# Editing a minibinder against a Coriobacteriia acetyltransferase

A tyrosine, with its broad ring and polar tip, stood on one helix of the target, an acetyltransferase from Coriobacteriia (the sequence may be a single domain). The binder was a 66-residue miniprotein. All structures and binding outcomes here were computed, and none was measured experimentally.

Target sequence: MAFCVEDIELGDDTSLLAELVACWRASVEATHTFLTPDDIERIAGYVPGAIASVAHLTVCRDESDQVAGFIGVDGAMIEMLFIHPSLRGCGLGPLLLDHAISEHGVTLVDVNEQNEQAVGFYEHCGFEVFDRSATDAMGDPFPILHMHLPRQHEIATD

Starting binder: MEELSEEEREEIKEVLREFPSKNLRWVELEDGRLAFVDAETGEIESPAFTVEEFDILMKYLRSLSQ

Folding the sequences together gives this model.
Amino acid sequence: MAFCVEDIELGDDTSLLAELVACWRASVEATHTFLTPDDIERIAGYVPGAIASVAHLTVCRDESDQVAGFIGVDGAMIEMLFIHPSLRGCGLGPLLLDHAISEHGVTLVDVNEQNEQAVGFYEHCGFEVFDRSATDAMGDPFPILHMHLPRQHEIATD
Amino acid sequence: MEELSEEEREEIKEVLREFPSKNLRWVELEDGRLAFVDAETGEIESPAFTVEEFDILMKYLRSLSQ
Repeated sequence: MAFCVEDIELGDDTSLLAELVACWRASVEATHTFLTPDDIERIAGYVPGAIASVAHLTVCRDESDQVAGFIGVDGAMIEMLFIHPSLRGCGLGPLLLDHAISEHGVTLVDVNEQNEQAVGFYEHCGFEVFDRSATDAMGDPFPILHMHLPRQHEIATD
Repeated sequence: MEELSEEEREEIKEVLREFPSKNLRWVELEDGRLAFVDAETGEIESPAFTVEEFDILMKYLRSLSQ
């Protein structure tokens, strides 16, 4: 099974953006317990802008040239990571994350404390919690775990 | 550091609650603020946001799956 990982400058590529939004929608529809279908439809109008404005975007495609997942990075921070649900369990999360670490120097991620799957994923990949905020960016009482990748993982060759 | 008031945060949340999803894109206005427009027609569909408000909104939207 071969996956193509590629750093992308989105520019005016509305076709690729639509593919990324479709991947986002499939992912959130398959995994969300806290968003209703109506919430997803309301948010979907803003998602193209959120994807297009991220500083660094990396896309993974399968052998059929279908978007399998993508990761968005700004500075050392992971801003977003989405995997198409039809391809979960194929190692795409670690693949995209390892690319962001090695090529873009990513060391930081913020994760909702209640999203135990995401917390477990980042811990499995070597991230550790170093701080906690009682509220999210909007000030609502959804605690955020601030996680970082210790230096040893950035340079480990063993 | 983001210095948004509670009122400013509620305004952003109200935009997310009140407007049904459309295919939107963002534009920079003449005064440097940002707004969402209908991707097909170019009509303004949101209040004008300062850069700081826009950055908070984008961070929120990007983090919804995390």

Round 1. With Q66->I installed, the binder was predicted to be about equivalent to the start. The edit made the last residue hydrophobic, but neither version could be placed reliably on the target, and the start remained the running best.

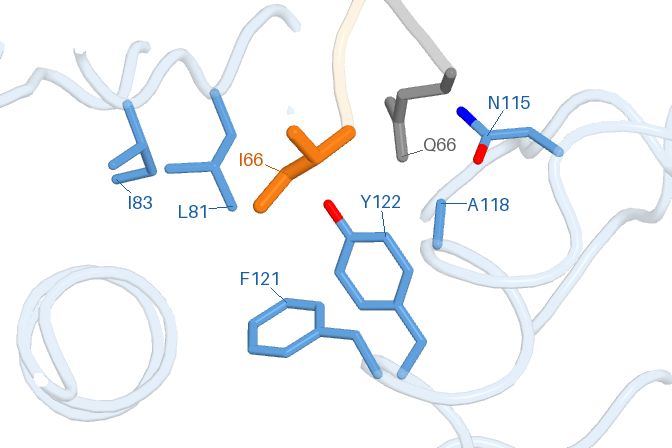
Q66->I near target L81, F121 and Y122, with the old binder laid onto the new pose, the old side chain gray, the new one orange and target residues blue. In every panel, a dashed line is a polar contact in that particular model; the text follows the consensus of the predictions, so the two can differ.

Round 2. After R62->M and Q66->F, the modelled complex fared much as before. Adding nonpolar side chains to the binder's second helix and tail still gave no dependable pose, and neither edit was kept.

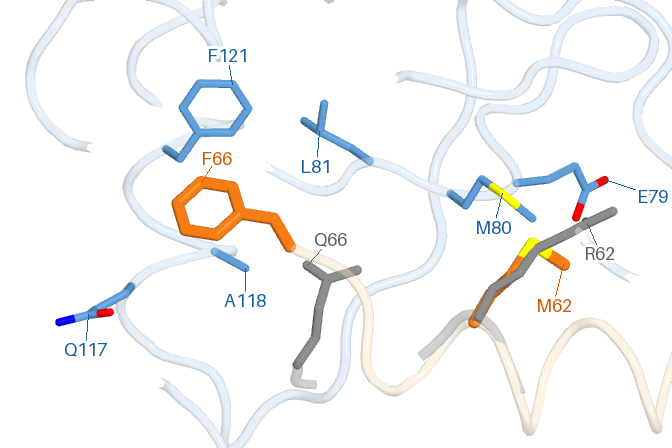
R62->M and Q66->F near target E79, M80 and F121, with the old binder laid onto the new pose.

Round 3. The variant with R9->K and L24->F was expected to bind about the same. One edit preserved a positive charge in the first helix and the other put a ring on the first strand. Placement stayed uncertain, and both were dropped.

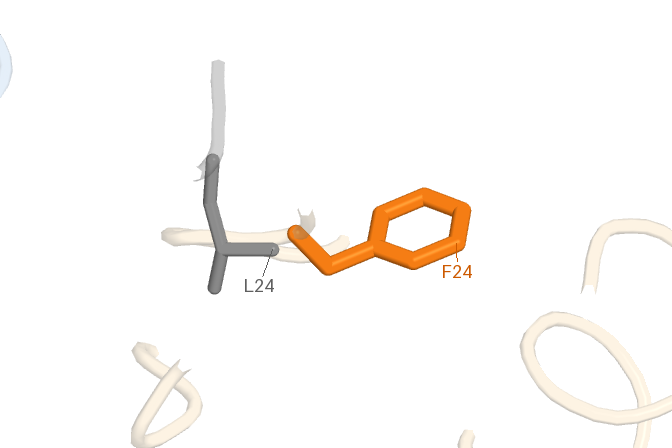
L24->F, with the old binder laid onto the new pose and no target residue close enough to draw.

Round 4. The interface after W26->Y was predicted to be far more stable. The binder now had a defined pose, with this first-strand tyrosine against target G49 and S53. Such small residues leave a shallow helical surface, which may suit one ring better than tryptophan's two. This became the running best.

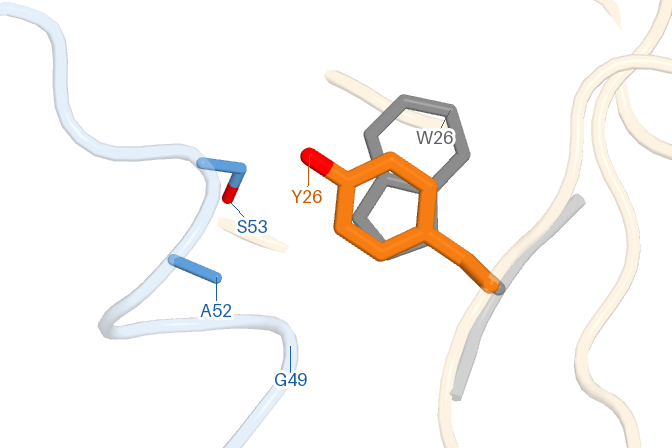
W26->Y beside target G49, A52 and S53.

Round 5. Against the running best, V15->E with Y60->T lost on predicted binding. Binder V15 had rested on target Y46, and binder Y60 on target M138. In a changed pose, E15 sat near the like charge of target D74, while T60 only grazed A137 and M138. Either repulsion or lost packing could have been responsible.

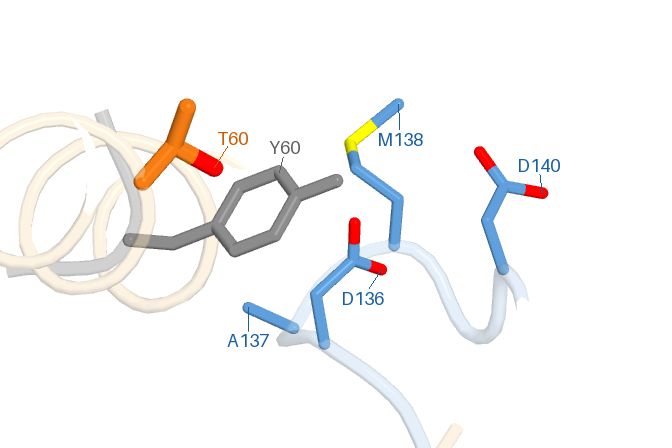
Y60->T beside target A137, M138 and D140.

Round 6. With P20->L and K22->E installed, the binder was predicted to be inferior. Its loop proline had lain against target R42, G45 and Y46. The pose shifted, bringing L20 to target G49 and A52, and E22 near the negatively charged target D12. Losing proline's rigidity may have contributed, though the edits were not separated.

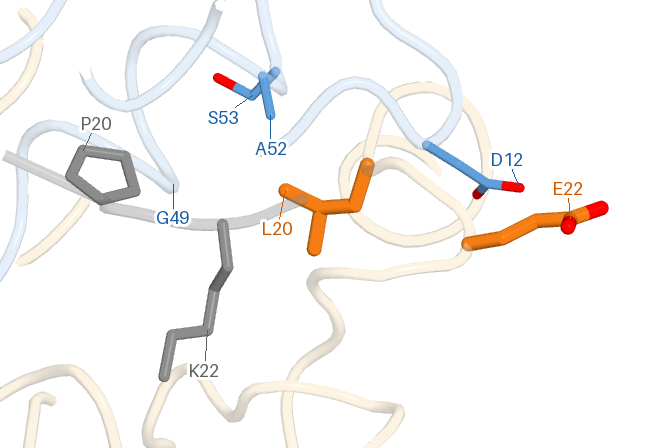
P20->L and K22->E near target D12, G49 and A52, with the old binder laid onto the new pose.

Round 7. Owing to S63->L and Q66->N, the modelled complex weakened greatly and lost any reliable pose. Binder S63 had made no lasting contact, whereas Q66 had touched target M80 and hydrogen-bonded through its backbone to N112 and N115. The contacts did not reveal which edit was at fault.

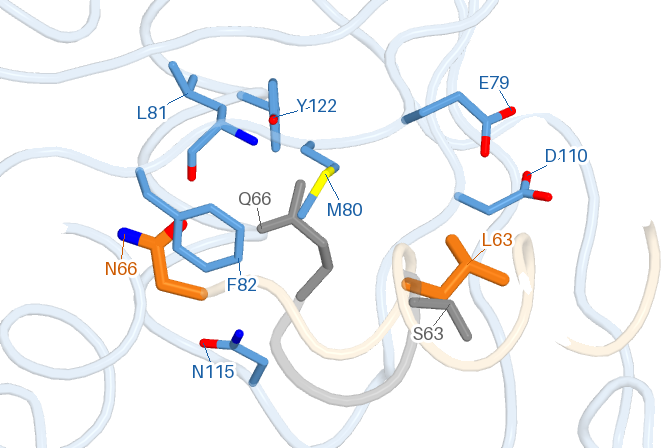
S63->L and Q66->N near target M80, D110 and N115, with the variant laid onto the earlier pose.

Round 8. The F19->R variant was expected to bind worse. The loop phenylalanine had spread across target D38, E41 and R42, but arginine only brushed R42. Binder I56 and L61 gained packing, apparently too little to offset this and the loss of two polar links, from binder V15 to target Y46 and from binder K59 to target D74.

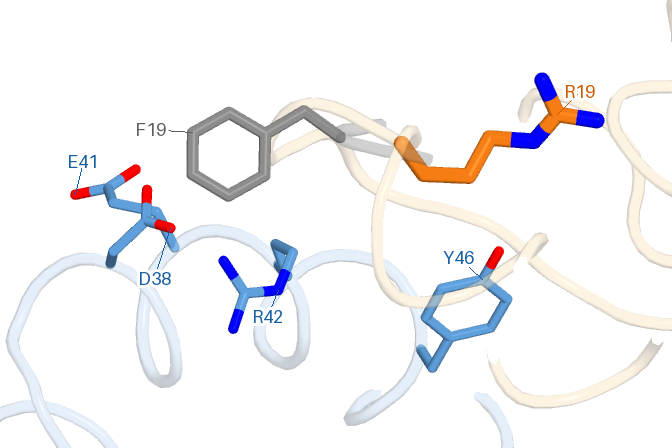
F19->R beside target D38, E41 and R42.

Round 9. The interface after F19->R with L61->I was predicted to be more stable. In the second helix, I61 kept leucine's contacts with target I43 and Y46 and added V47 and A50, while binder R19 formed a salt bridge with target D38. Since F19->R alone had lost, L61->I made the difference, perhaps because its branched shape seated the helix better. Both edits were carried forward.

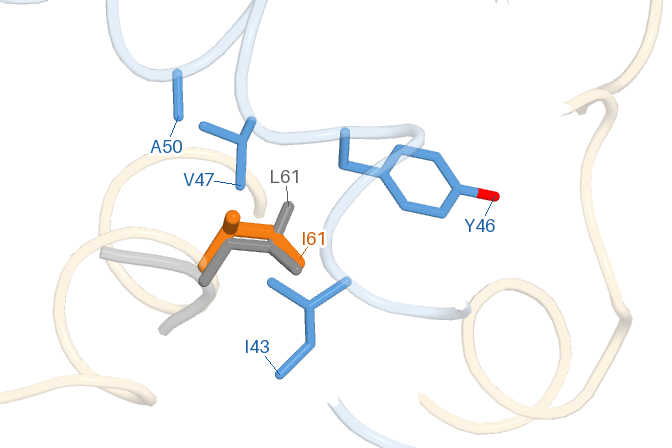
L61->I among target I43, Y46, V47 and A50.

Round 10. Against the running best, Y26->S with R62->F lost heavily on predicted binding, leaving no trustworthy pose. Binder R62 had formed a salt bridge with target E79, hydrogen-bonded to A50 and S53, and lain along V54 and M80. Phenylalanine could supply none of those polar bonds, and serine removed the ring covering target G49 and S53. Either loss might have sufficed.

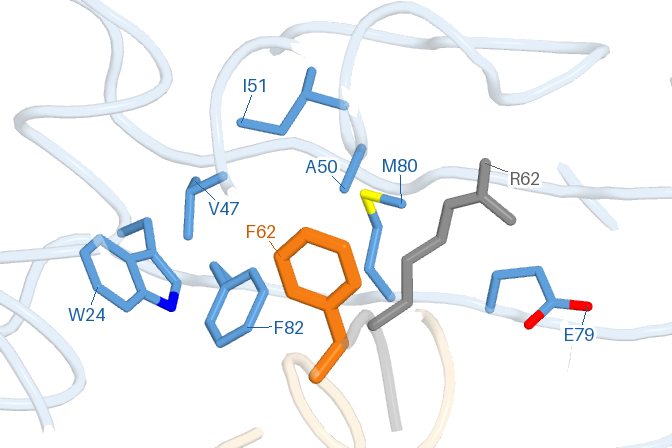
R62->F near target A50, E79 and M80.

Round 11. With L16->K and R17->M installed, the binder was predicted to be far inferior. In its first helix, L16 had leaned on target Y46, while R17 had scarcely reached target R42. The pose changed and neither replacement held a contact, suggesting that a charged side chain was a poor substitute beside the tyrosine ring.

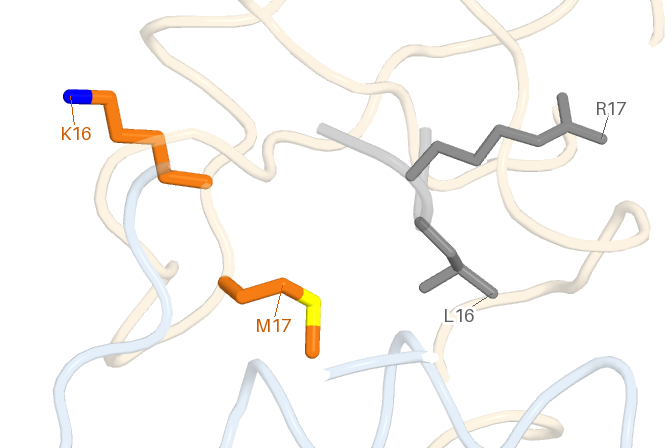
L16->K and R17->M, with the old binder laid onto the new pose and no target residue close enough to draw.

Round 12. After Q66->N, the modelled complex held about as well as before. The shorter amide gave up packing against target M80 and bonded to the backbone of E79 instead of L81. Its own backbone still bonded to target N112 and N115, which may explain the tolerance. The running best kept Q66.

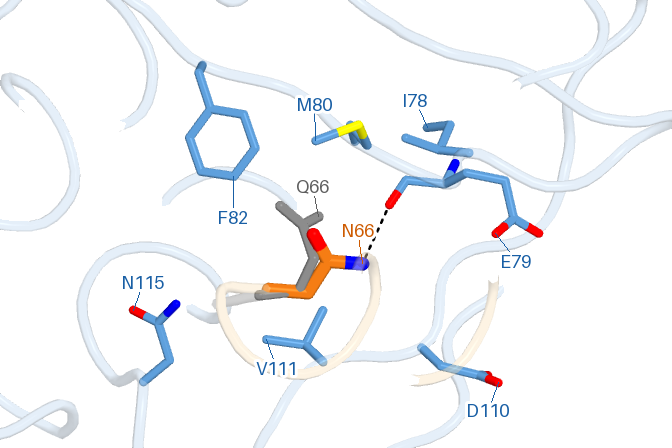
Q66->N near target E79, M80 and N115.

Round 13. The L16->S variant was expected to bind far worse. The small, polar serine lost leucine's contact with target Y46, and the binder settled differently. This single edit supported what round 11 had suggested, that nonpolar packing here helped hold the pose.

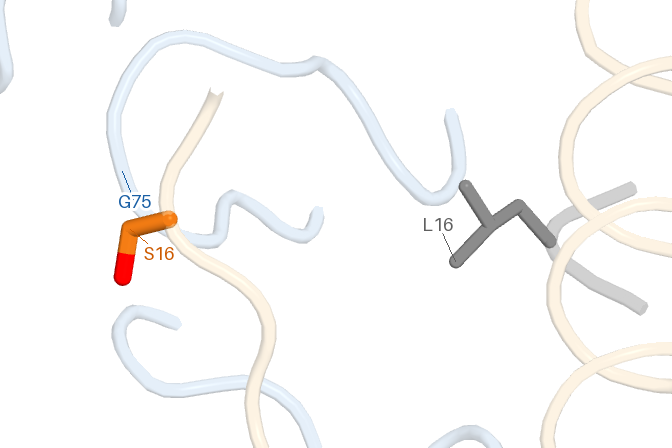
L16->S near target G75, with the old binder laid onto the new pose.

Round 14. The interface after K13->Y was predicted to be less stable. Like lysine, this first-helix tyrosine lay against target M138 and bonded to its backbone, but it replaced the salt bridge to target D140 with packing and a hydrogen bond. Binder R19 also lost its bridge to target D38. A positive charge seemed to suit this acidic loop better.

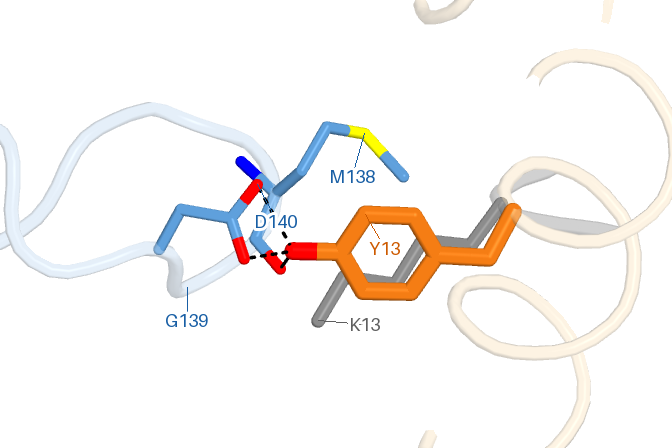
K13->Y beside target M138, G139 and D140.

Round 15. Against the running best, K22->E with S63->L won on predicted binding, and both were kept. Where serine had no lasting contact, L63 nestled against target D110, V111 and I144, with a backbone hydrogen bond to N112. Binder L64 also reached target L35, although R62 lost a bond to the backbone of target S53. Binder residue 22 only skimmed target G45 in either form, so leucine seemed the likelier cause, but neither edit was tested alone and each had earlier been in a losing pair.

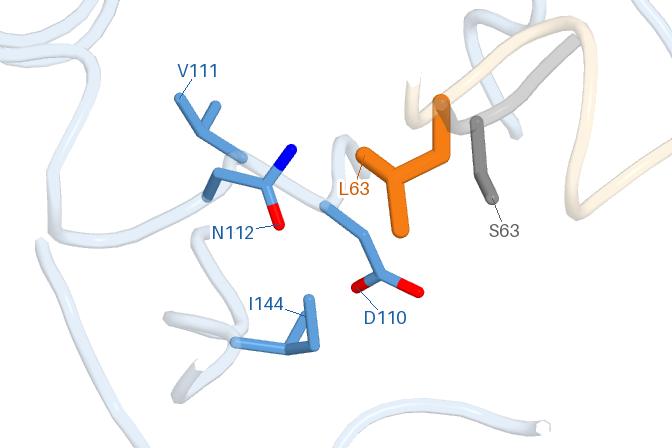
S63->L beside target D110, V111, N112 and I144.

Round 16. With V15->I and P20->L installed, the binder was predicted to be far inferior and could no longer be placed reliably. V15 had only lightly touched target Y46, whereas P20 had pressed against both R42 and Y46. A second loss involving P20->L pointed toward the proline without isolating it.

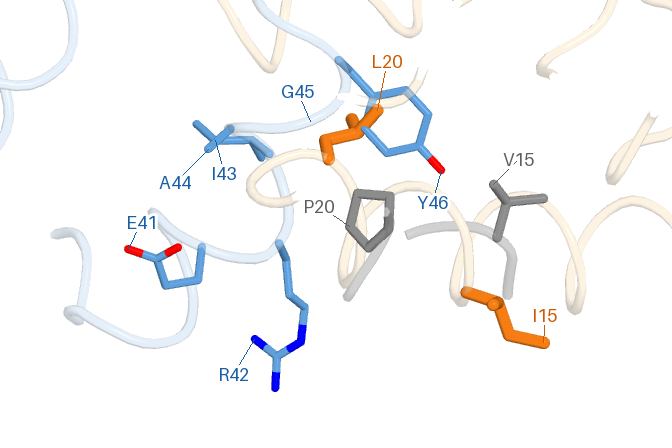
V15->I and P20->L near target R42, G45 and Y46, with the variant laid onto the earlier pose.

Round 17. Owing to Y60->L, the modelled complex weakened sharply. Both side chains met target M138 from the second helix, though binder L64 lost its contact with target L35. An aromatic ring may pair better with methionine's sulfur, but the contacts alone did not explain so large a drop.

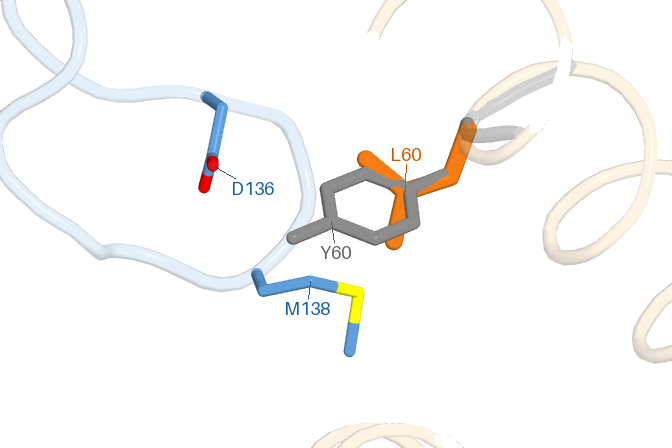
Y60->L beside target D136 and M138.

Round 18. The E18->L variant was expected to bind far worse. Neither residue at this loop position held a target contact, so the effect was presumably indirect. Binder P20, L63 and L64 lost packing against target R42, V111 and L35 respectively, and binder D55 came near the like charge of target D74.

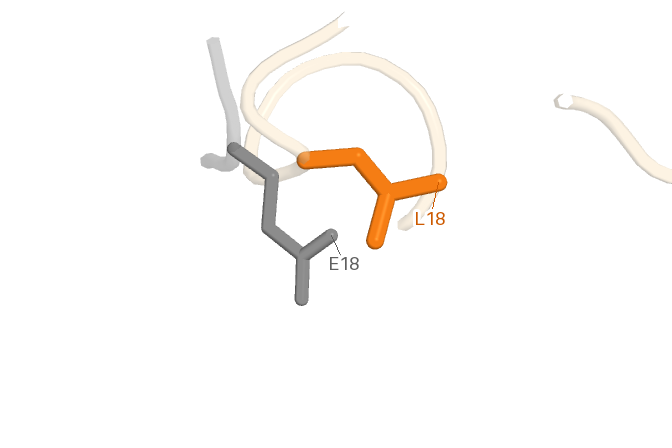
E18->L, with no target residue close enough to draw.

The best design overall came from round 15 and carried F19->R, K22->E, W26->Y, L61->I and S63->L. It had a confidently modelled interface and was predicted to bind far better than the start.

Final binder: MEELSEEEREEIKEVLRERPSENLRYVELEDGRLAFVDAETGEIESPAFTVEEFDILMKYIRLLSQ

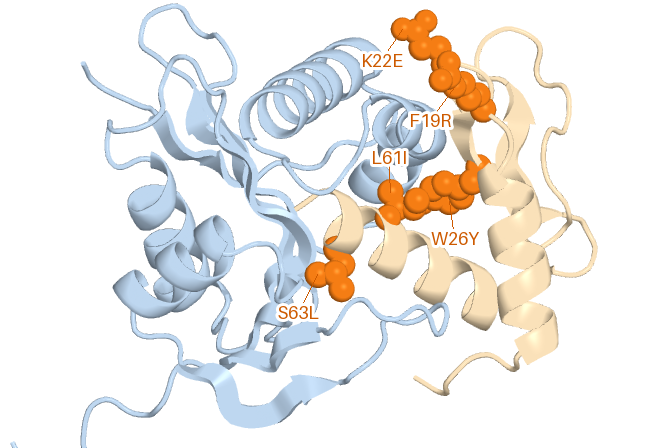
The whole final complex, with the target pale blue, the binder pale orange and side chains that differ from the start as orange spheres.

The predictions favored a binder that covered the target helix around Y46 with nonpolar side chains: leucine at binder position 16, isoleucine at 61 and probably proline at 20, with tyrosine at 26 over target G49 and S53. At the target's M138 loop, they preferred tyrosine to leucine at binder position 60, and lysine to tyrosine at 13. Positive charges at binder positions 13, 19 and 62 paired with target D140, D38 and E79, although R19 was favored only alongside I61. A leucine at binder position 63 appeared to extend the interface onto the target's strands, and either amide served at 66.

The predictions disfavored polar or charged replacements for binder L16, and variants that brought acidic side chains near target D74 or D12. They also disfavored leucine in place of binder E18, a reminder that a residue without a steady target contact could still matter.